A site where hydrophobic side chains lie among charged and polar ones posed a double problem: a binder had to cover the greasy surface without stranding its polar neighbours away from water. The target was the archaeal kinase binding protein CGI-121, and the binder was a nanobody. All structures and effects on binding were computed predictions, not measurements.

Target sequence: MTRKPEKNNENIAIIGFRNVKIENINTFLEQFRNKTKDVPIQFFDAQKVASSQHMYFAALNTLNAFKKKTNISKNMAVESLLYASAQRQIEKAVNMLGIKQNSSEVVALIIAKDTHEKDNYIRLVTKTIPGERDDNVVELTDKKVNTLKKLFKISDLEFEAKLKKQGLEKEALIDLILERMALLVTKS

Starting nanobody: QVQLQESGGGLVQAGGSLRLSCAASGRTFSLYLMGWFRQAPGKEREFVAAVDLKDGSTYNADSVKGRFTISRDNAKNTVSLQMNSLKPEDTAVYYCAATNYPLGWSFQFQYWGQGTQVTVSS

The two are predicted to dock like this:
Amino acid sequence: MTRKPEKNNENIAIIGFRNVKIENINTFLEQFRNKTKDVPIQFFDAQKVASSQHMYFAALNTLNAFKKKTNISKNMAVESLLYASAQRQIEKAVNMLGIKQNSSEVVALIIAKDTHEKDNYIRLVTKTIPGERDDNVVELTDKKVNTLKKLFKISDLEFEAKLKKQGLEKEALIDLILERMALLVTKS
Amino acid sequence: QVQLQESGGGLVQAGGSLRLSCAASGRTFSLYLMGWFRQAPGKEREFVAAVDLKDGSTYNADSVKGRFTISRDNAKNTVSLQMNSLKPEDTAVYYCAATNYPLGWSFQFQYWGQGTQVTVSS
């Protein structure tokens, strides 16, 4: 793990939505493309998001990469997806965490330049997404555990080695995902 | 609405090089990204390389990194794939593909060429 995130970066928003109805993925994307030219917004299937900490560290790693000019992509939304998925390959990253037509819960990660832009994009996303605001979809649930283990290729042996006590399974999983993200940073 | 035409495929010996080209025509002003996929007999289609037409970022699959270079000609809506150090496992039909949407939101390409055969003999 390189540099620890600073808590006072208030230009990052992590917002969630439930009961999202994506009838056609291309029509959904067109709404966002037509509303702004440069959208500092990345969408995730909430069933593939481990926690707000997962999203926050993806955003902070993105900001740090751009500051140090070690970014893989010139697009911050793409960069955040690469970190969140712990993948250097964009196809794998999108296939892992991206929204699909059958996604019913969505997380939007907004990496704004200032608070005014952040608030504007929160309003834009909330107005545009065909669903209901619900930030609880961001957090880890028992239902997500096995899916996330498979996605990040976390073996039972590796999970058991990280598990310190019965009842801390979610914390162990989040830590292992953050470790995957940290390894991506060191390979840049 | 967008038509893609590949050229440059053929037979080459291992270690050799080929340059593929793809020309886009029609409603090309809305294109966001162009790239290349390939499909070998009996295998699933796989991503090879892409270039973002707005910011120039390029993306390569690990299997071709360091050997293949994608480039664009801003004036002509043409992308090229320079393939060096070719191996027999690079043998496939290569497809040009394009999309109107930002990379990262969806890895779905709306427009596809008919494909060009690349064969690498040992």

Residues were numbered sequentially along each chain, not by an antibody scheme. Each design made one swap in the parent sequence, the best found up to that point.

Ser106Asn changed a CDR3 serine that only grazed the target's Leu29 and Val94. Predicted binding was greatly reduced. The complex could not be modelled with confidence, so it was only a guess that the larger amide lacked room.

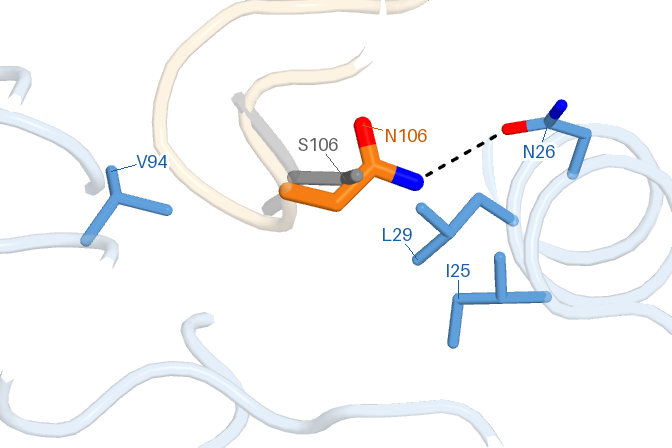
Ser106Asn, with the old side chain gray, the new one orange, and target residues Ile25, Asn26, Leu29 and Val94 blue. These views use one predicted model apiece and draw its polar contacts as dashes; the discussion ignores those that don't recur across predictions.

In CDR2, Tyr59His replaced a tyrosine that hydrogen-bonded to the target's Ser73 and lay against Ser73, Val78 and Ile90. This design was a far poorer predicted binder. Histidine kept only Ile90, and the binder's Ser57 lost its bond to the target's Lys74 backbone. The smaller, more polar ring probably covered the patch less well, and a new salt bridge from binder Asp62 to target Lys92 did not compensate.

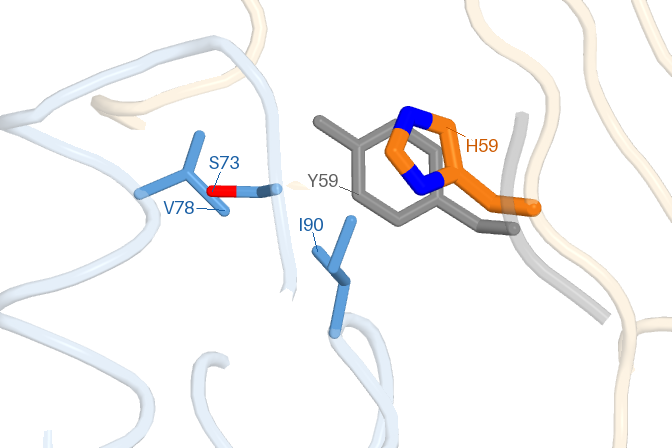
Tyr59His with target Ser73, Val78 and Ile90.

Tyr101His altered a CDR3 residue that rested on the target's Asn26, Leu29, Glu30 and Arg33 and hydrogen-bonded to the Asn26 backbone. The swap was predicted to impair binding. Histidine bonded to Asn26 and still touched Leu29, but left Glu30 and Arg33, while the binder's Ser57 and Tyr59 also lost contacts. Those losses may have outweighed new bonds from binder Lys54 to the target backbone.

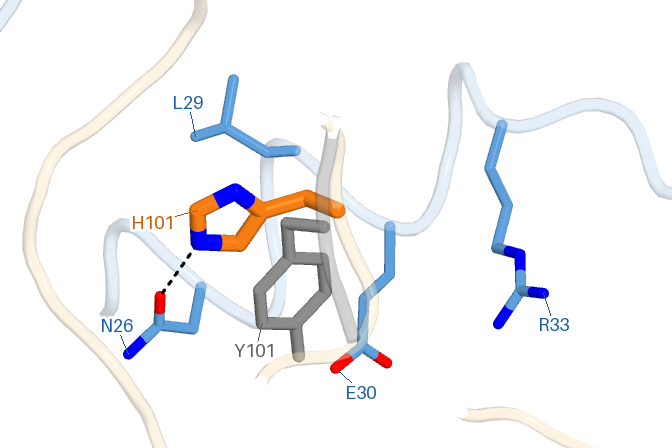
Tyr101His with target Asn26, Leu29, Glu30 and Arg33.

Ser106Tyr put a ring in place of the serine that brushed the target's Leu29 and Val94. It was expected to hurt binding badly. Tyrosine settled against target Ile25 and Leu29, but binder Tyr101 lost its bond to the target's Asn26 backbone. Together with the asparagine result, this suggested that extra bulk here disturbed the seating of CDR3.

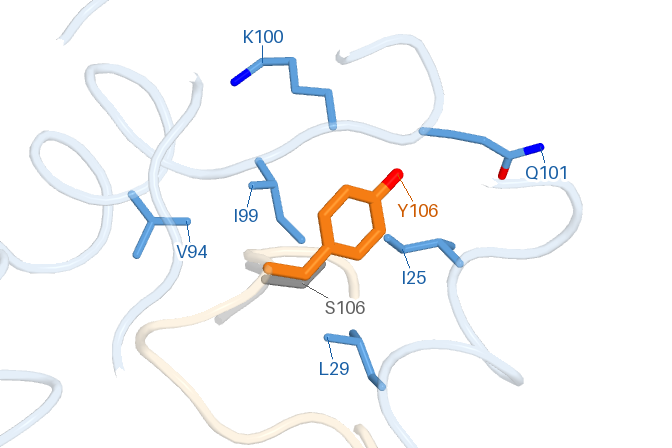
Ser106Tyr with target residues including Ile25, Leu29, Val94 and Ile99.

Ser57Trp exchanged the CDR2 serine that hydrogen-bonded to the backbone of target Lys74. Predicted binding fell sharply, and no reliable arrangement of the two proteins emerged. A bulky indole plausibly could not fit where a small hydroxyl had approached the backbone.

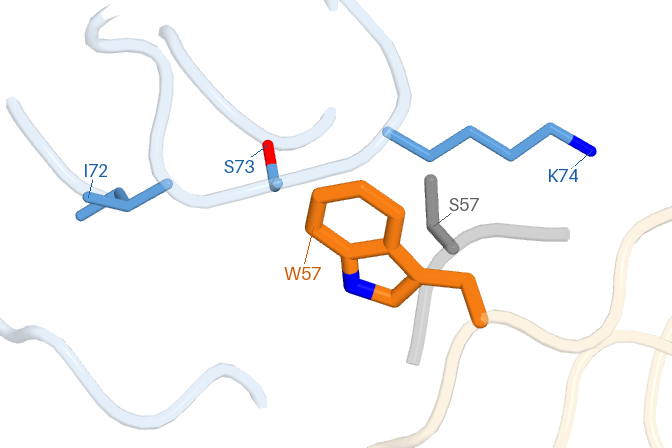
Ser57Trp with target Ile72, Ser73 and Lys74.

Gln108Tyr changed a CDR3 glutamine in faint contact with the target's Ile25 and Asn26. The result was a poorer predicted binder. The ring packed against both, but the binder's framework residues Asn60 and Asp62 lost their backbone hydrogen bonds to target Gln89. Closer packing at one edge may have shifted the other.

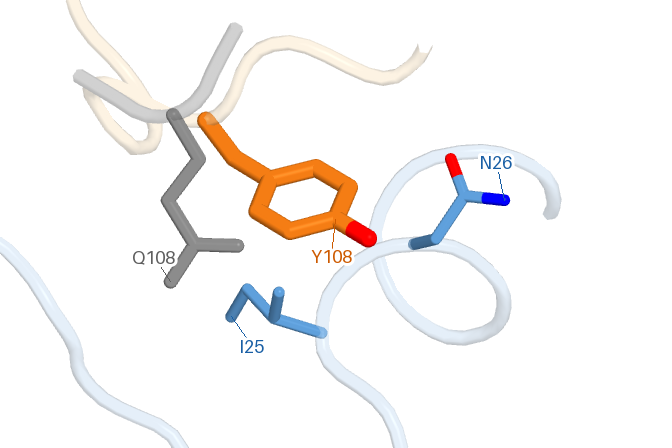
Gln108Tyr with target Ile25 and Asn26.

Phe107Tyr added a hydroxyl to the CDR3 ring that lay on the target's Glu91 and Val94. This was predicted to impair binding severely. The binder's placement became uncertain, leaving no contacts to interpret; perhaps the hydroxyl had neither room nor a polar partner.

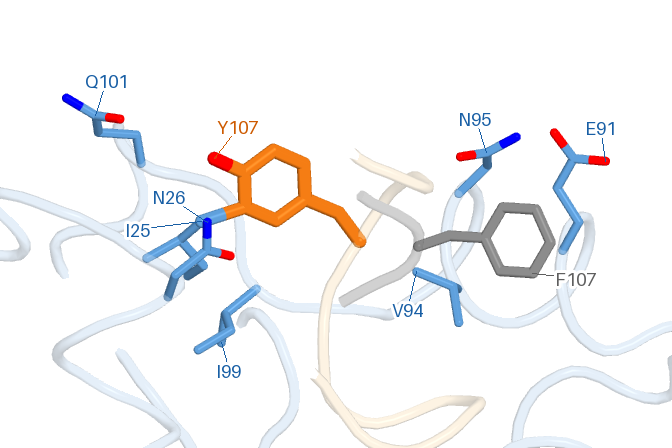
Phe107Tyr with target residues including Glu91, Val94 and Asn95.

Tyr101Val put a short, branched side chain where tyrosine had spanned the target's Asn26, Leu29, Glu30 and Arg33. Predicted binding was improved, and this design became the parent sequence. Valine kept Asn26, Leu29 and Glu30, while Arg33 now met the binder's CDR1, packing with Tyr32 and bonding to the Ser30 backbone. The gain came despite losing the tyrosine's hydrogen bond and those from CDR2 to target Ser73 and Lys74. Since histidine was also smaller than tyrosine, valine's compact, nonpolar shape probably mattered more than shrinkage alone.

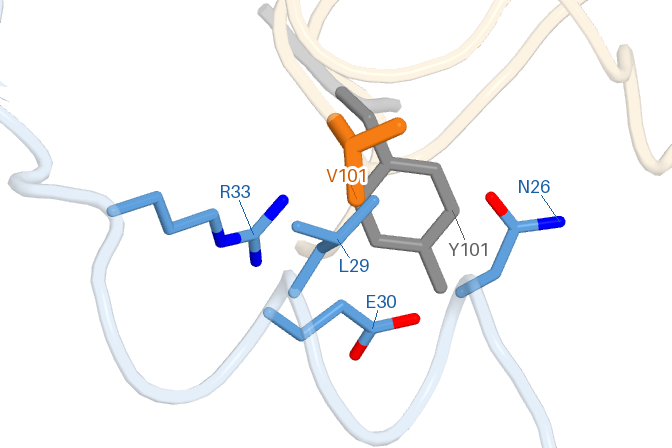
Tyr101Val with target Asn26, Leu29, Glu30 and Arg33.

Gly104Asp gave a side chain to the CDR3 glycine whose backbone hydrogen-bonded to the target's Gln42. The design was a much poorer predicted binder than its Val101 parent. No trustworthy complex was obtained, but glycine likely allowed a close approach that a charged side chain prevented.

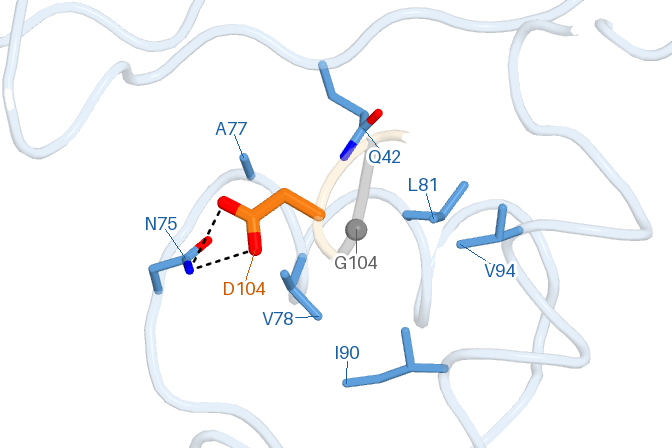
Gly104Asp with target residues including Gln42, Val78, Leu81 and Ile90.

Tyr59Phe removed the hydroxyl from a tyrosine that, in this parent sequence, packed only against target Ile90. Predicted binding was reduced. Phenylalanine touched Ile90 too, so the contacts did not explain the difference.

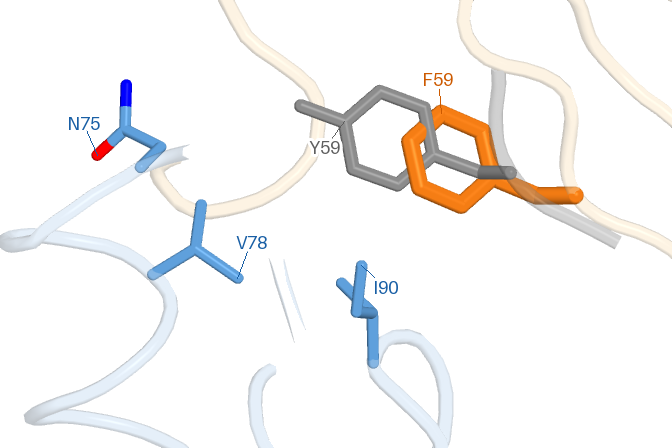
Tyr59Phe with target Asn75, Val78 and Ile90.

Leu103Glu introduced a charge at the CDR3 leucine that sat against the target's Ile90. The swap was expected to hurt binding greatly. The nanobody could no longer be placed confidently, possibly because a carboxylate had to give up water to lie against a hydrocarbon surface.

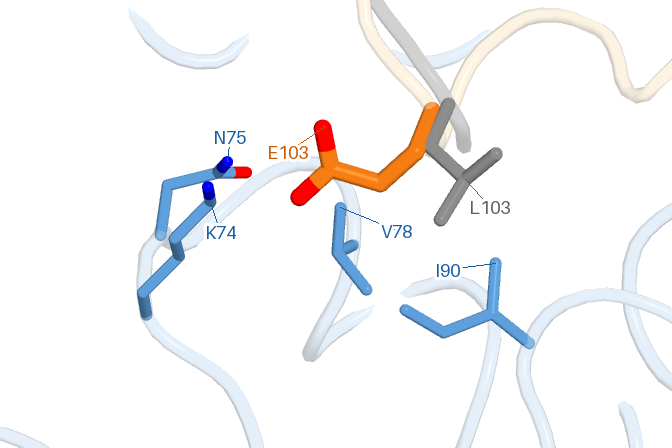
Leu103Glu with target Lys74, Asn75, Val78 and Ile90.

Leu33Ile moved the branch point of a CDR1 side chain that had no lasting contact with the target. It was predicted to improve binding and joined Val101 in the parent sequence. Isoleucine made no steady contact either, although binder Lys54 gained a hydrogen bond to the backbone of target Lys35. The effect was presumably indirect, perhaps through the positioning of neighbouring loops.

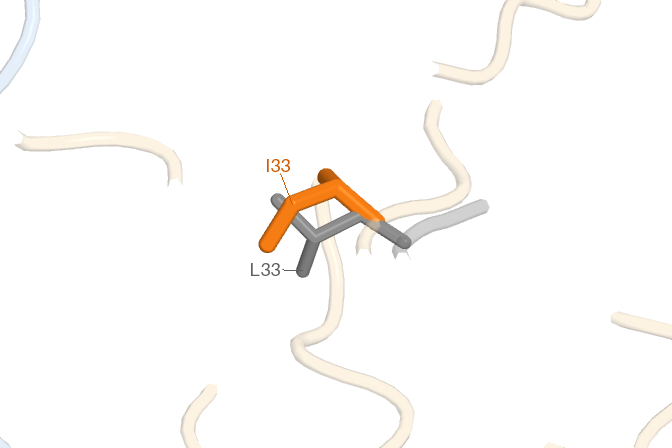
Leu33Ile, with no target residue near enough to be drawn.

Tyr59Ser took away the ring that rested on target Ile90. This gave a poorer predicted binder. Serine scarcely reached Ile90, and a new hydrogen bond from binder Ser106 to target Asn26 did not make up the difference. Lost packing probably contributed, though the histidine and phenylalanine designs suggested that a ring alone was not enough.

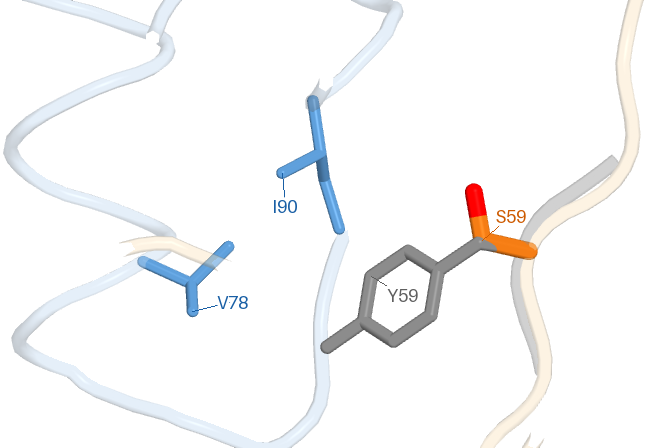
Tyr59Ser with target Val78 and Ile90.

Ser30Gln lengthened a CDR1 residue whose backbone hydrogen-bonded to the target's Arg33. Predicted binding was essentially unchanged, and the swap was not kept. Glutamine made the same bond, which, coming from the main chain, probably depended little on the side chain.

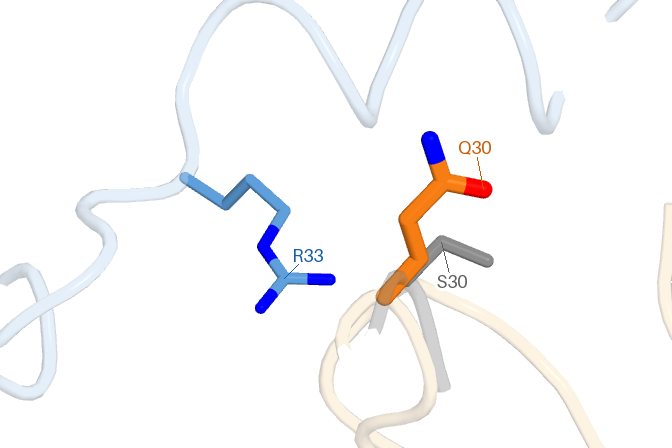
Ser30Gln with target Arg33.

Next door, Leu31Ile altered a residue that only skimmed target Arg33. Predicted binding stayed about level, so the parent sequence stood. Isoleucine had no persistent target contact, and binder Ser106 gained a bond to target Asn26. The side chain at position 31 apparently contributed little.

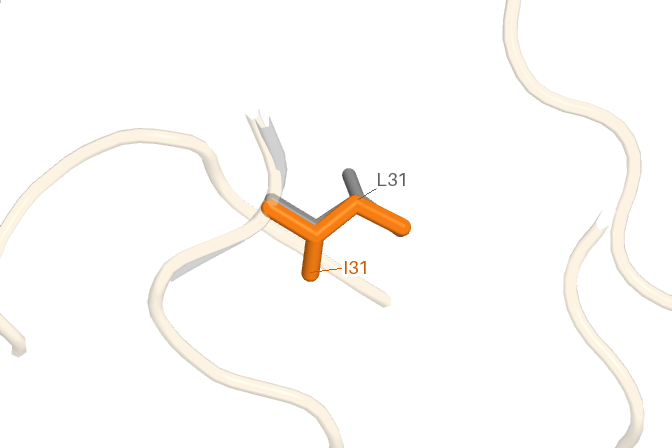
Leu31Ile, with no target residue close enough to appear.

Leu103Tyr placed an aromatic ring where leucine had packed against the target's Ile90. Predicted binding dropped steeply. Tyrosine still touched Ile90, binder Val101 gained packing on target Asn26, and binder Asp52 no longer sat near the like charge of target Asp38. These contacts did not account for the loss, but alongside the glutamate result it suggested a need for leucine's shape and nonpolar character.

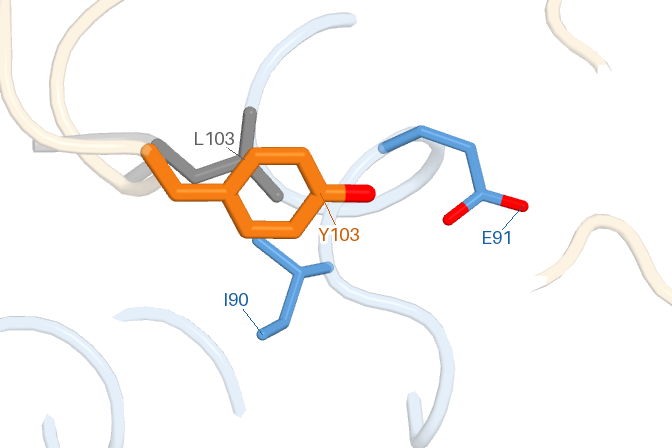
Leu103Tyr with target Ile90 and Glu91.

The best design overall carried Leu33Ile and Tyr101Val. It was a far better predicted binder than the starting nanobody, with a confidently modelled interface.

Final sequence: QVQLQESGGGLVQAGGSLRLSCAASGRTFSLYIMGWFRQAPGKEREFVAAVDLKDGSTYNADSVKGRFTISRDNAKNTVSLQMNSLKPEDTAVYYCAATNVPLGWSFQFQYWGQGTQVTVSS

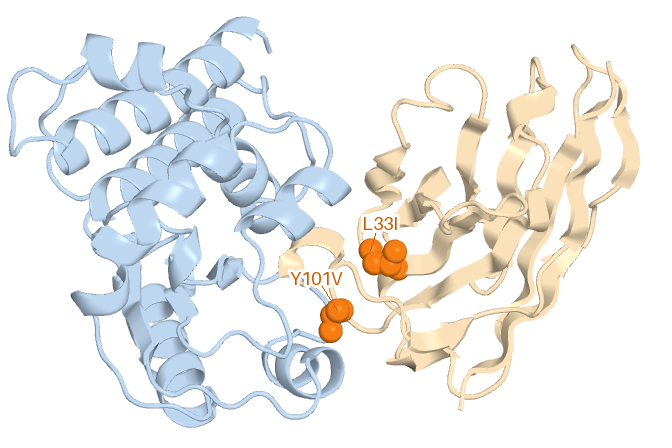
The final complex, with the target pale blue, the binder pale orange, and the Leu33Ile and Tyr101Val side chains as orange spheres.

For this target, the predictions favored a largely nonpolar CDR3: compact Val101 against the target's Leu29 and Glu30, Leu103 against its Ile90, Gly104 bonded through the backbone to its Gln42, and Phe107 against its Glu91 and Val94. The binder's Trp105, never varied, lay among target Leu29, Phe32, Arg33, Val39 and Phe43. Around this core, the predictions preferred tyrosine at binder position 59, small serines at 57 and 106, glutamine over tyrosine at 108, and isoleucine over leucine at 33, while positions 30 and 31 tolerated the swaps tried. They argued against negative charge at 103 or 104, tyrosine at 103 or 107, histidine at 59 or 101, and added bulk at 57 or 106.